Side-chain substitutions in a nanobody against a Flavobacterium DUF4833 protein

The target was a DUF4833 domain-containing protein from Flavobacterium: MAQKDCNAYRNGKFKLVDAASKTTYLIERKGKLQTESIVGTSDKLDFIVNWIDDCTYSLTPTPKTQEFLKSDLVVYTKIIGINAKELVLVTYIKDVPNSEIEMKVQIID

The starting nanobody, numbered sequentially rather than by an antibody scheme, was: QVQLQESGGGLVQAGGSLRLSCAASGTSGPINAMGWYRQAPGKEREFVATINSSGRTEYADSVKGRFTISRDNAKNTVYLQMNSLKPEDTAVYYCAVIELTRRPPLYPELYWGQGTQVTVSS

The predicted pose of the binder on its target:
Amino acid sequence: MAQKDCNAYRNGKFKLVDAASKTTYLIERKGKLQTESIVGTSDKLDFIVNWIDDCTYSLTPTPKTQEFLKSDLVVYTKIIGINAKELVLVTYIKDVPNSEIEMKVQIID
Amino acid sequence: QVQLQESGGGLVQAGGSLRLSCAASGTSGPINAMGWYRQAPGKEREFVATINSSGRTEYADSVKGRFTISRDNAKNTVYLQMNSLKPEDTAVYYCAVIELTRRPPLYPELYWGQGTQVTVSS
Repeated sequence: MAQKDCNAYRNGKFKLVDAASKTTYLIERKGKLQTESIVGTSDKLDFIVNWIDDCTYSLTPTPKTQEFLKSDLVVYTKIIGINAKELVLVTYIKDVPNSEIEMKVQIID
Repeated sequence: QVQLQESGGGLVQAGGSLRLSCAASGTSGPINAMGWYRQAPGKEREFVATINSSGRTEYADSVKGRFTISRDNAKNTVYLQMNSLKPEDTAVYYCAVIELTRRPPLYPELYWGQGTQVTVSS
């Protein structure tokens, strides 16, 4: 049995704490929708989720999110690590070398 | 919004050298990576070279050993030193920049310059 079972996290709730800004981000992935928000605000950003393989998905901003971000860029995310408390993610832009950004998100259940 | 200004293009004889520069302004967050792409007439834009904030570089096979990428973080400027130029290097060279925004999660933004022409005559 592989230690990494990405299918268990096709849906879920996650938290990212940015120490520099002291901002906590909430991420909810459910079906084909990922909603990202900041704790303490009413702002929400929606992305369309498309799974490329078991551990890799793309995020396409909805039209409303595109207007807020001033961007229609599709970002890819790969789950590269899983433990009981967190996922290790790498985000990147397809076919753009050196676009990879690693981050850790806490699993909320 | 990030704006990119390329310079240093021009006409050069085969075997010659050129140095391209690209300055980024209007940034709202850290610049993760800077790089160069090129597009010859009738062809798709192709990757040339990239350098990230920690200095990691990557080059297309066709330019390895001839081109060197570098950056000046204080000026938000990337450079491409192009040596031993060949006619097949003729193209419009585009600067590309990846900026990290402070939006959840940290969502990268990709920006392109307007391009600078490089022409290598035989």

All structures here were predicted by computer, and the outcomes came from scoring their interfaces, with nothing measured.

The first design, R56Y+L106I, ranked level with the starting nanobody, which remained the reference. In CDR2, Arg56 had hydrogen bonded to target Asn98 through both backbone and side chain, whereas tyrosine simply lay against it. In CDR3, Leu106 had grazed target Met103, while isoleucine reached target Leu16 and Tyr25. Binder Tyr107 lost some of its contacts, so gains and losses may have cancelled.

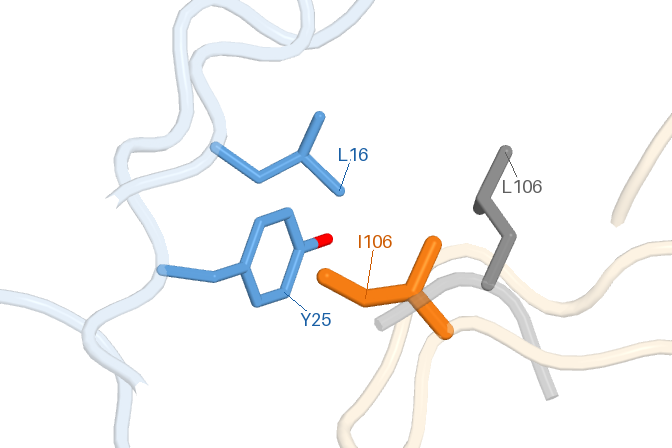
L106I is shown with the old side chain in gray, the new one in orange, and target Leu16 and Tyr25 in blue. Each close-up shows one of several predicted models, with close polar atoms joined by dashes; a bond that most other predictions lack is treated as absent in the text.

R56K also left the rank essentially unchanged and was not kept. Lysine preserved the positive charge and the backbone hydrogen bond to target Asn98 but lacked arginine's side-chain bond, which therefore seemed to contribute little.

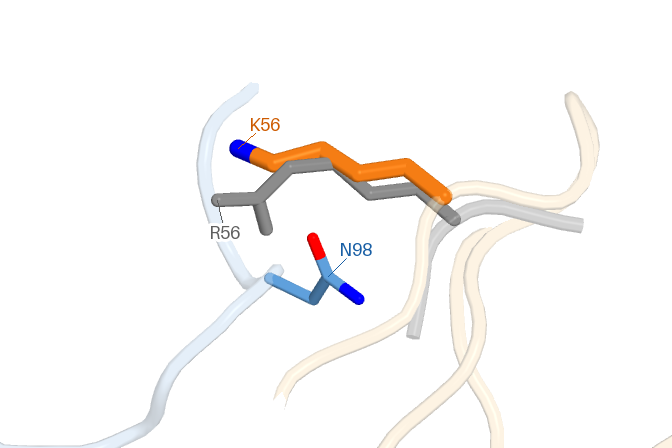
R56K is shown beside target Asn98.

N52D was inferior to the reference by the score. Asn52 in CDR2 had rested on target Asn98, and aspartate hardly reached it. Binder Ala33 also lost touch with that residue, and binder Thr50 traded its contact with target Pro97 for a hydrogen bond to Asn98. Since aspartate and asparagine are nearly the same shape, the added charge or the missing amide donor probably suited this target loop poorly.

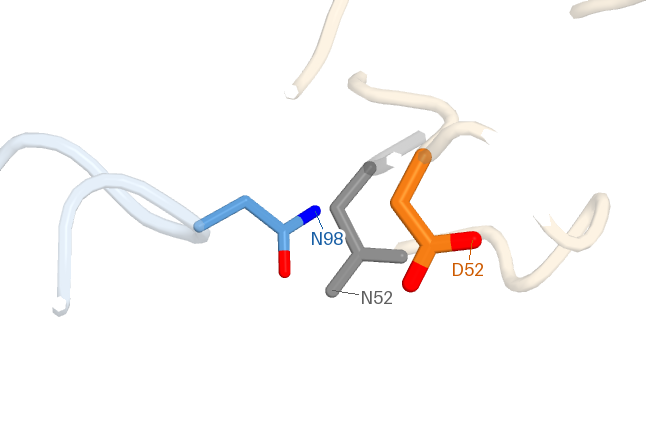
N52D is shown with target Asn98.

N52Q+Y107V ranked far lower. In the reference, binder Asn52 met target Asn98, while Tyr107 in CDR3 sat against target Phe47, Leu69 and Val75 and hydrogen bonded to the backbone of target Leu73. The variant could not be placed reliably on the target, so its contacts were unknown. Valine lacks tyrosine's reach and hydroxyl, a plausible cause, but the longer amide at position 52 may have contributed.

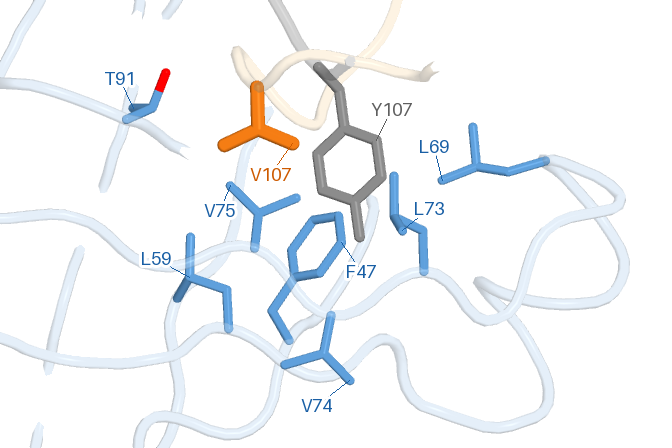
Y107V is shown among target residues including Phe47, Leu69, Leu73 and Val75.

I98F+R102E, both in CDR3, ranked lower than the reference. Phenylalanine kept isoleucine's contacts with target Ile93 and Ser99 and added Ile101. Arg102 had only brushed target Asp18 and Tyr25, and Glu102 formed a backbone hydrogen bond to the latter. These added contacts did not explain the decline. An acid near Asp18 or an oversized ring could have been unfavorable, but the two were not tested separately.

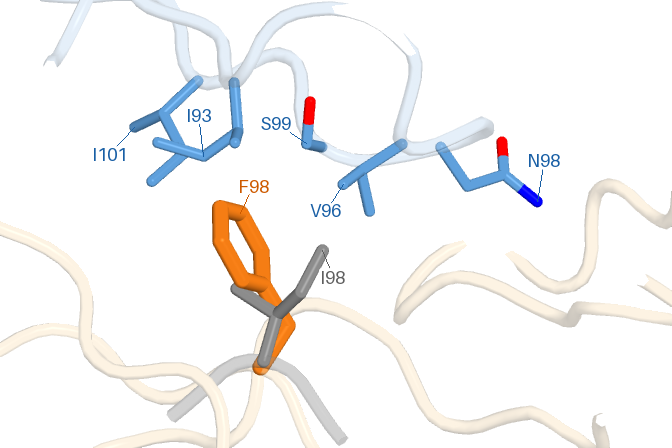
I98F is shown near target Ile93, Val96, Asn98, Ser99 and Ile101.

By the score, I98G+L110K was far inferior. Binder Ile98 and Leu110, at opposite ends of CDR3, had both leaned on target Ile93, and the variant gave no trustworthy arrangement of the complex. Glycine removes a nonpolar side chain and loosens the backbone, while lysine brings a charge toward a hydrophobic surface. Either could have done the damage.

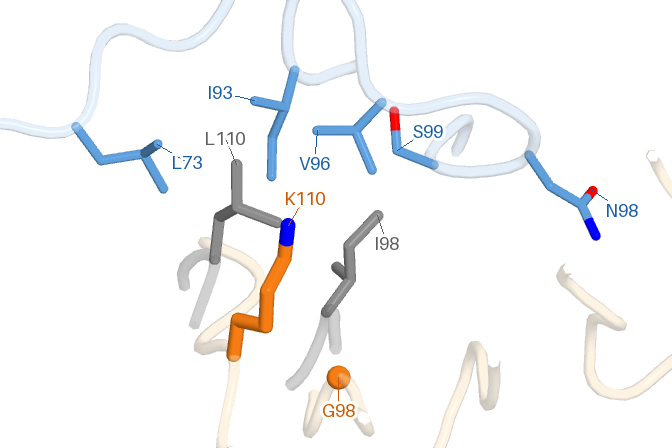
I98G and L110K are shown with target Leu73, Ile93, Val96, Asn98 and Ser99.

E109M+L110I ranked far higher and became the reference. In CDR3, Glu109 had hydrogen bonded to target Ser71, and methionine packed against that residue instead. Ile110 touched target Ile93, as leucine had. Binder Tyr107 now hydrogen bonded to Ser71, and binder Leu100 and Leu106 gained contacts with target Met103 and Val105, respectively. Removing a charge may have let the loop settle onto this largely nonpolar surface, although this design alone could not apportion the credit.

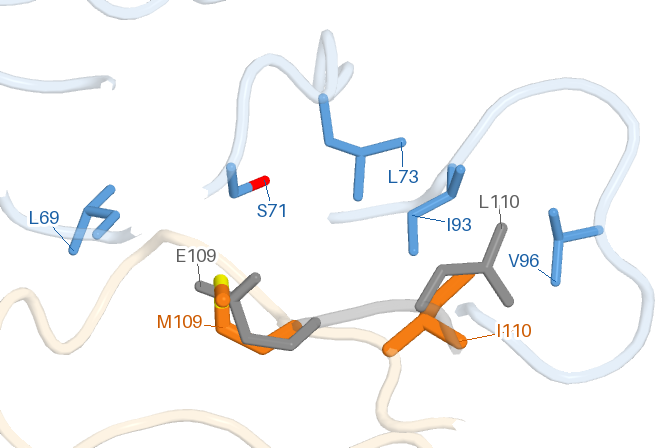
E109M and L110I are shown with target Leu69, Ser71, Leu73, Ile93 and Val96.

M109S was inferior to the new reference by the score. Methionine had lain against target Ser71, but the short serine found no lasting partner, and the hydrogen bond from binder Tyr107 to Ser71 disappeared. Being uncharged was apparently not enough at position 109; length and nonpolar surface seemed to matter too.

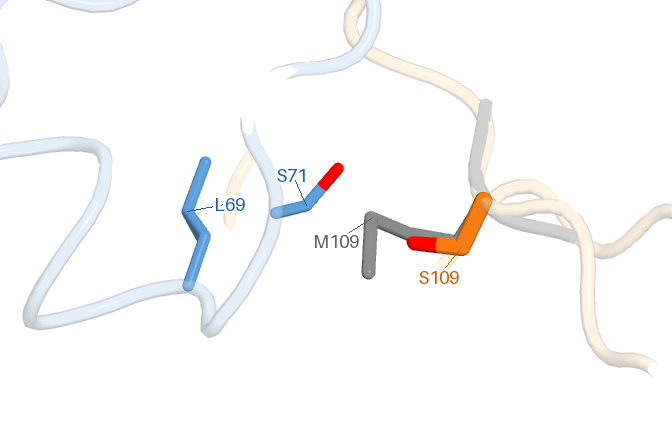
M109S is shown beside target Leu69 and Ser71.

With T50H, the design ranked far lower. Thr50 in CDR2 had fitted against target Pro97 and Asn98. Histidine still touched Asn98 and made a hydrogen bond to the Pro97 backbone, but binder Arg56 lost its bonds to Asn98, and binder Leu100 left target Met103. The larger ring probably disturbed the seating of the target loop at a cost its new bond could not repay.

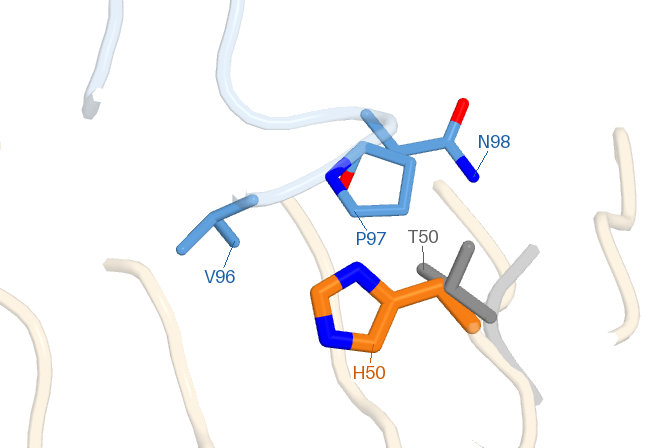
T50H is shown against target Val96, Pro97 and Asn98.

R102N was neither superior nor inferior by the score, so arginine stayed. In this reference, binder Arg102 formed a salt bridge with target Asp18 and a backbone hydrogen bond to target Tyr25. Asparagine retained only the backbone bond, while binder Arg103 exchanged contact with target Asp43 for a bond to the backbone of target Glu36. The salt bridge appeared dispensable, as ion pairs exposed to water often are.

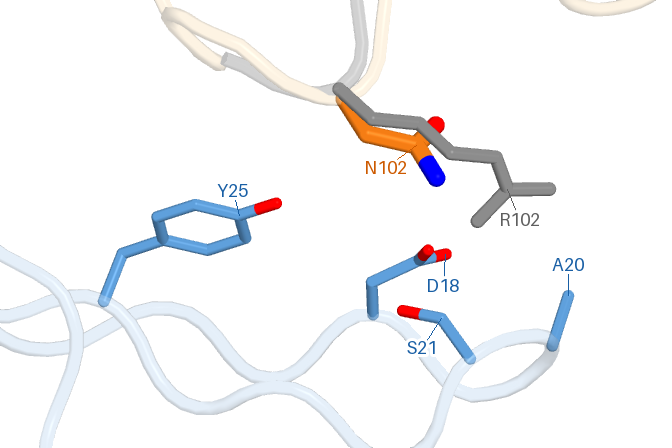
R102N is shown with target Asp18, Ala20, Ser21 and Tyr25.

N52G+Y107S proved far inferior by the score. Binder Tyr107 had been surrounded by target Phe47, Pro61, Leu69, Leu73 and Val75, with hydrogen bonds to Ser71 and the Leu73 backbone. Serine held on to Val75 alone. Glycine at binder position 52 also gave up most of the contact with target Asn98. Emptying the tyrosine's hydrophobic site looked like the larger loss, but the paired substitution left that an inference.

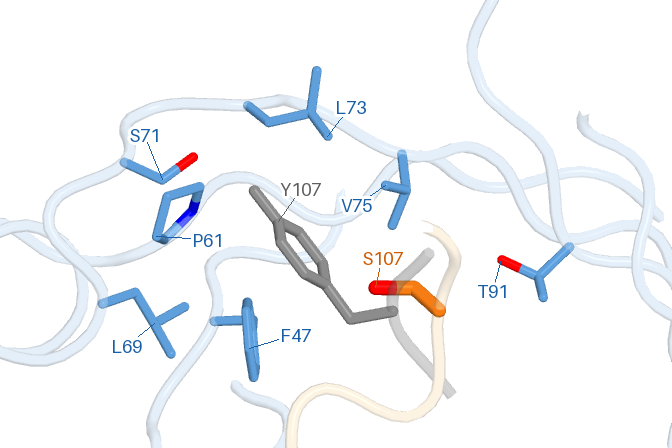
Y107S is shown amid target residues including Phe47, Pro61, Leu69, Ser71, Leu73 and Val75.

I110L ranked higher and was adopted as the reference. The restored leucine lay against target Leu73, whereas isoleucine had touched target Ile93. Binder Ile98 picked up Ile93, and binder Pro105 and Leu106 gained contacts with target Glu36. Leucine branches farther from the backbone, which may have suited the loop better. Only E109M now differed from the start, so the earlier large gain could be assigned to methionine.

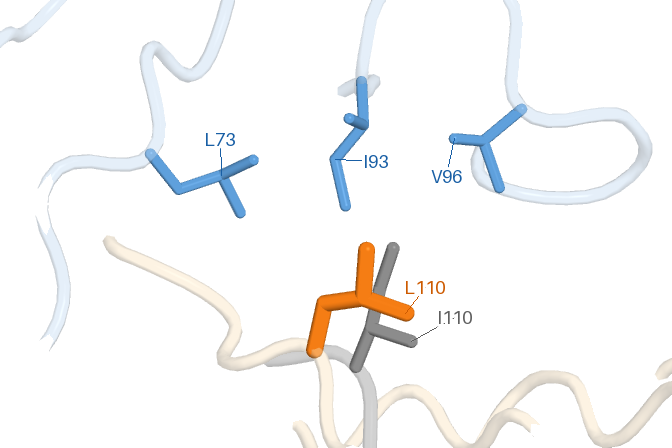
I110L is shown near target Leu73, Ile93 and Val96.

P108D ranked far lower than this reference. Pro108 in CDR3 had nestled against target Val75, Thr91 and Ile101. Aspartate kept Val75 and hydrogen bonded to Thr91 but lost Ile101. That bond was probably poor compensation for stripping water from a carboxylate among nonpolar residues, and the loop also lost proline's backbone restraint.

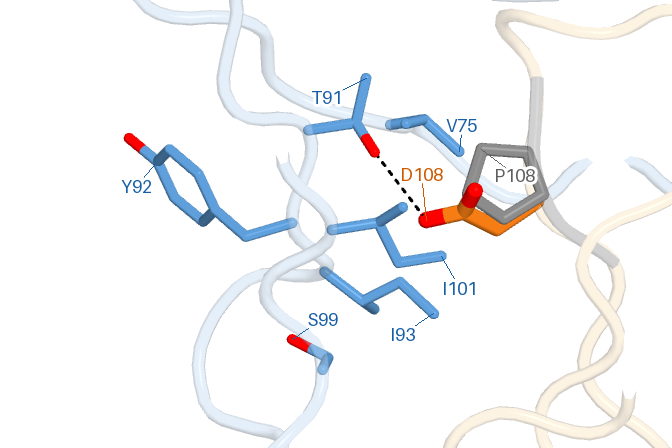
P108D is shown with target residues including Val75, Thr91, Ile93 and Ile101.

L106S made no appreciable difference to the rank and was not carried forward. Leu106 in CDR3 had contacted target Ile27, Glu36, Met103 and Val105, with a backbone hydrogen bond to Glu36, whereas serine only skimmed target Ile101 and Met103. Binder Pro104 and Pro105 found target Tyr25 and Leu16, respectively, which may have compensated, but the contacts did not fully explain this tolerance.

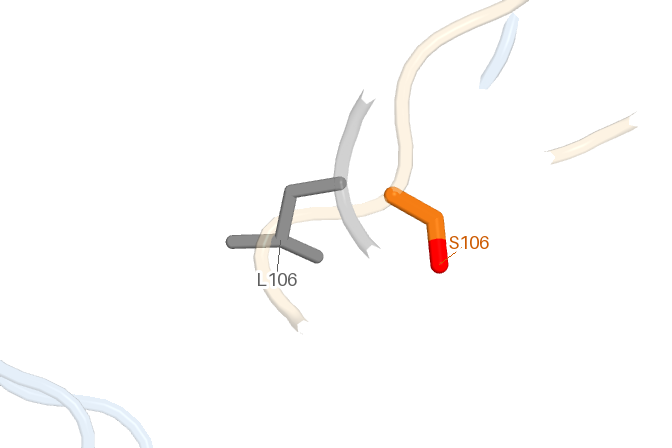
L106S is shown with the old binder laid onto the new pose and no target residue close enough to draw.

R56N ranked about even with the reference, which was retained. The side-chain hydrogen bond from this CDR2 position to target Asn98 disappeared, while the backbone bond survived. Together with the lysine and tyrosine variants, this suggested that neither arginine's charge nor its length was needed.

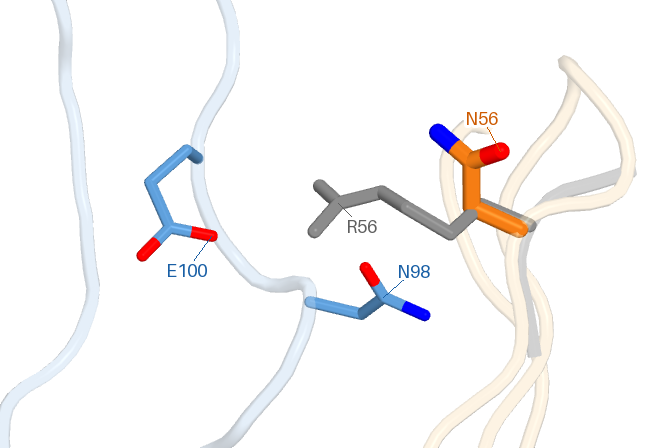
R56N is shown beside target Asn98 and Glu100.

T50W was greatly inferior by the score. Threonine had touched target Pro97 and Asn98; tryptophan engaged only Asn98, adding a hydrogen bond to its backbone. Binder Ala33, Asn52 and Arg56 all lost contacts with that residue, while the binder's framework residues Tyr37 and Phe47 made new ones with the same target loop. As with histidine, a bulky ring seemed to push the loop out of place.

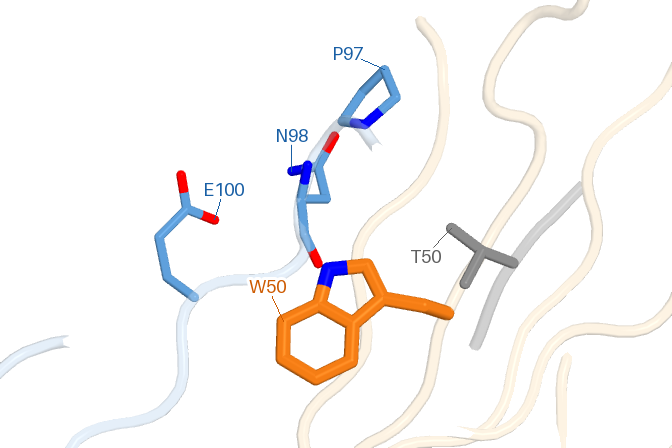
T50W is shown against target Pro97, Asn98 and Glu100.

P104T was superior by the score and became the reference. Pro104 in CDR3 had touched target Glu36, Leu45, Phe47 and Leu69, of which threonine kept Leu45 and Phe47. Binder Arg103 gained contact with Leu45, while binder Pro105 and Leu106 lost interactions with Glu36. The contacts alone did not account for the improvement, though releasing proline's constraint may have let the loop sit more comfortably.

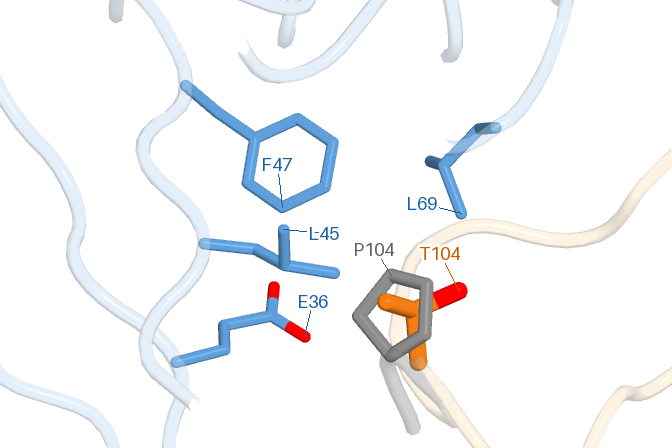
P104T is shown with target Glu36, Leu45, Phe47 and Leu69.

The best design overall carried P104T+E109M, ranked far higher than the start, and had a confidently predicted interface: QVQLQESGGGLVQAGGSLRLSCAASGTSGPINAMGWYRQAPGKEREFVATINSSGRTEYADSVKGRFTISRDNAKNTVYLQMNSLKPEDTAVYYCAVIELTRRTPLYPMLYWGQGTQVTVSS

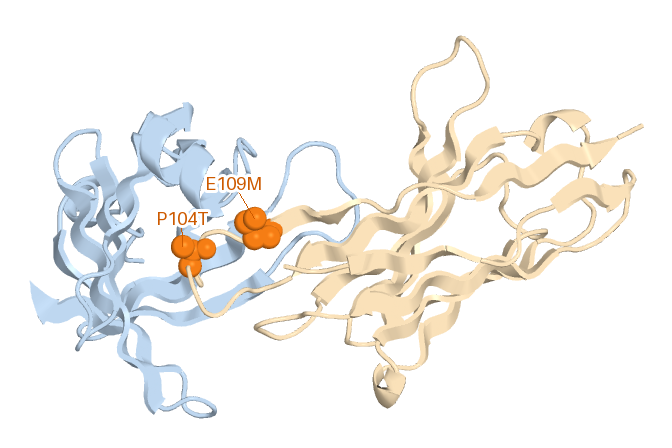
The final complex is shown with the target in pale blue, the binder in pale orange, and the side chains of P104T and E109M as orange spheres.

For this target, the predictions favored a largely nonpolar CDR3 spread over the target's hydrophobic strands and neighboring loops. At its center, Tyr107 offered a ring to target Phe47, Pro61, Leu69, Leu73 and Val75, along with hydrogen bonds to Ser71 and the Leu73 backbone. Beside it, the preferred residues were proline at 108 against target Val75 and Ile101, a long, uncharged methionine at 109 against target Leu69 and Ser71, and leucine at 110 against target Leu73. Threonine was preferred to proline at 104, next to target Leu45 and Phe47.

The predictions also favored a close fit of CDR2 around target Pro97 and Asn98, with a small residue such as threonine at binder position 50 and a neutral asparagine at 52. Binder positions 56, 102 and 106 tolerated certain replacements despite their contacts. The changes to avoid were bulky rings at 50, aspartate at 52 or 108, and a short or acidic side chain at 109. Shrinking Tyr107, replacing Ile98 with glycine or phenylalanine, and placing glutamate at 102 or lysine at 110 also appeared in lower-ranked designs, though only in paired substitutions, so their individual costs to predicted binding remained uncertain.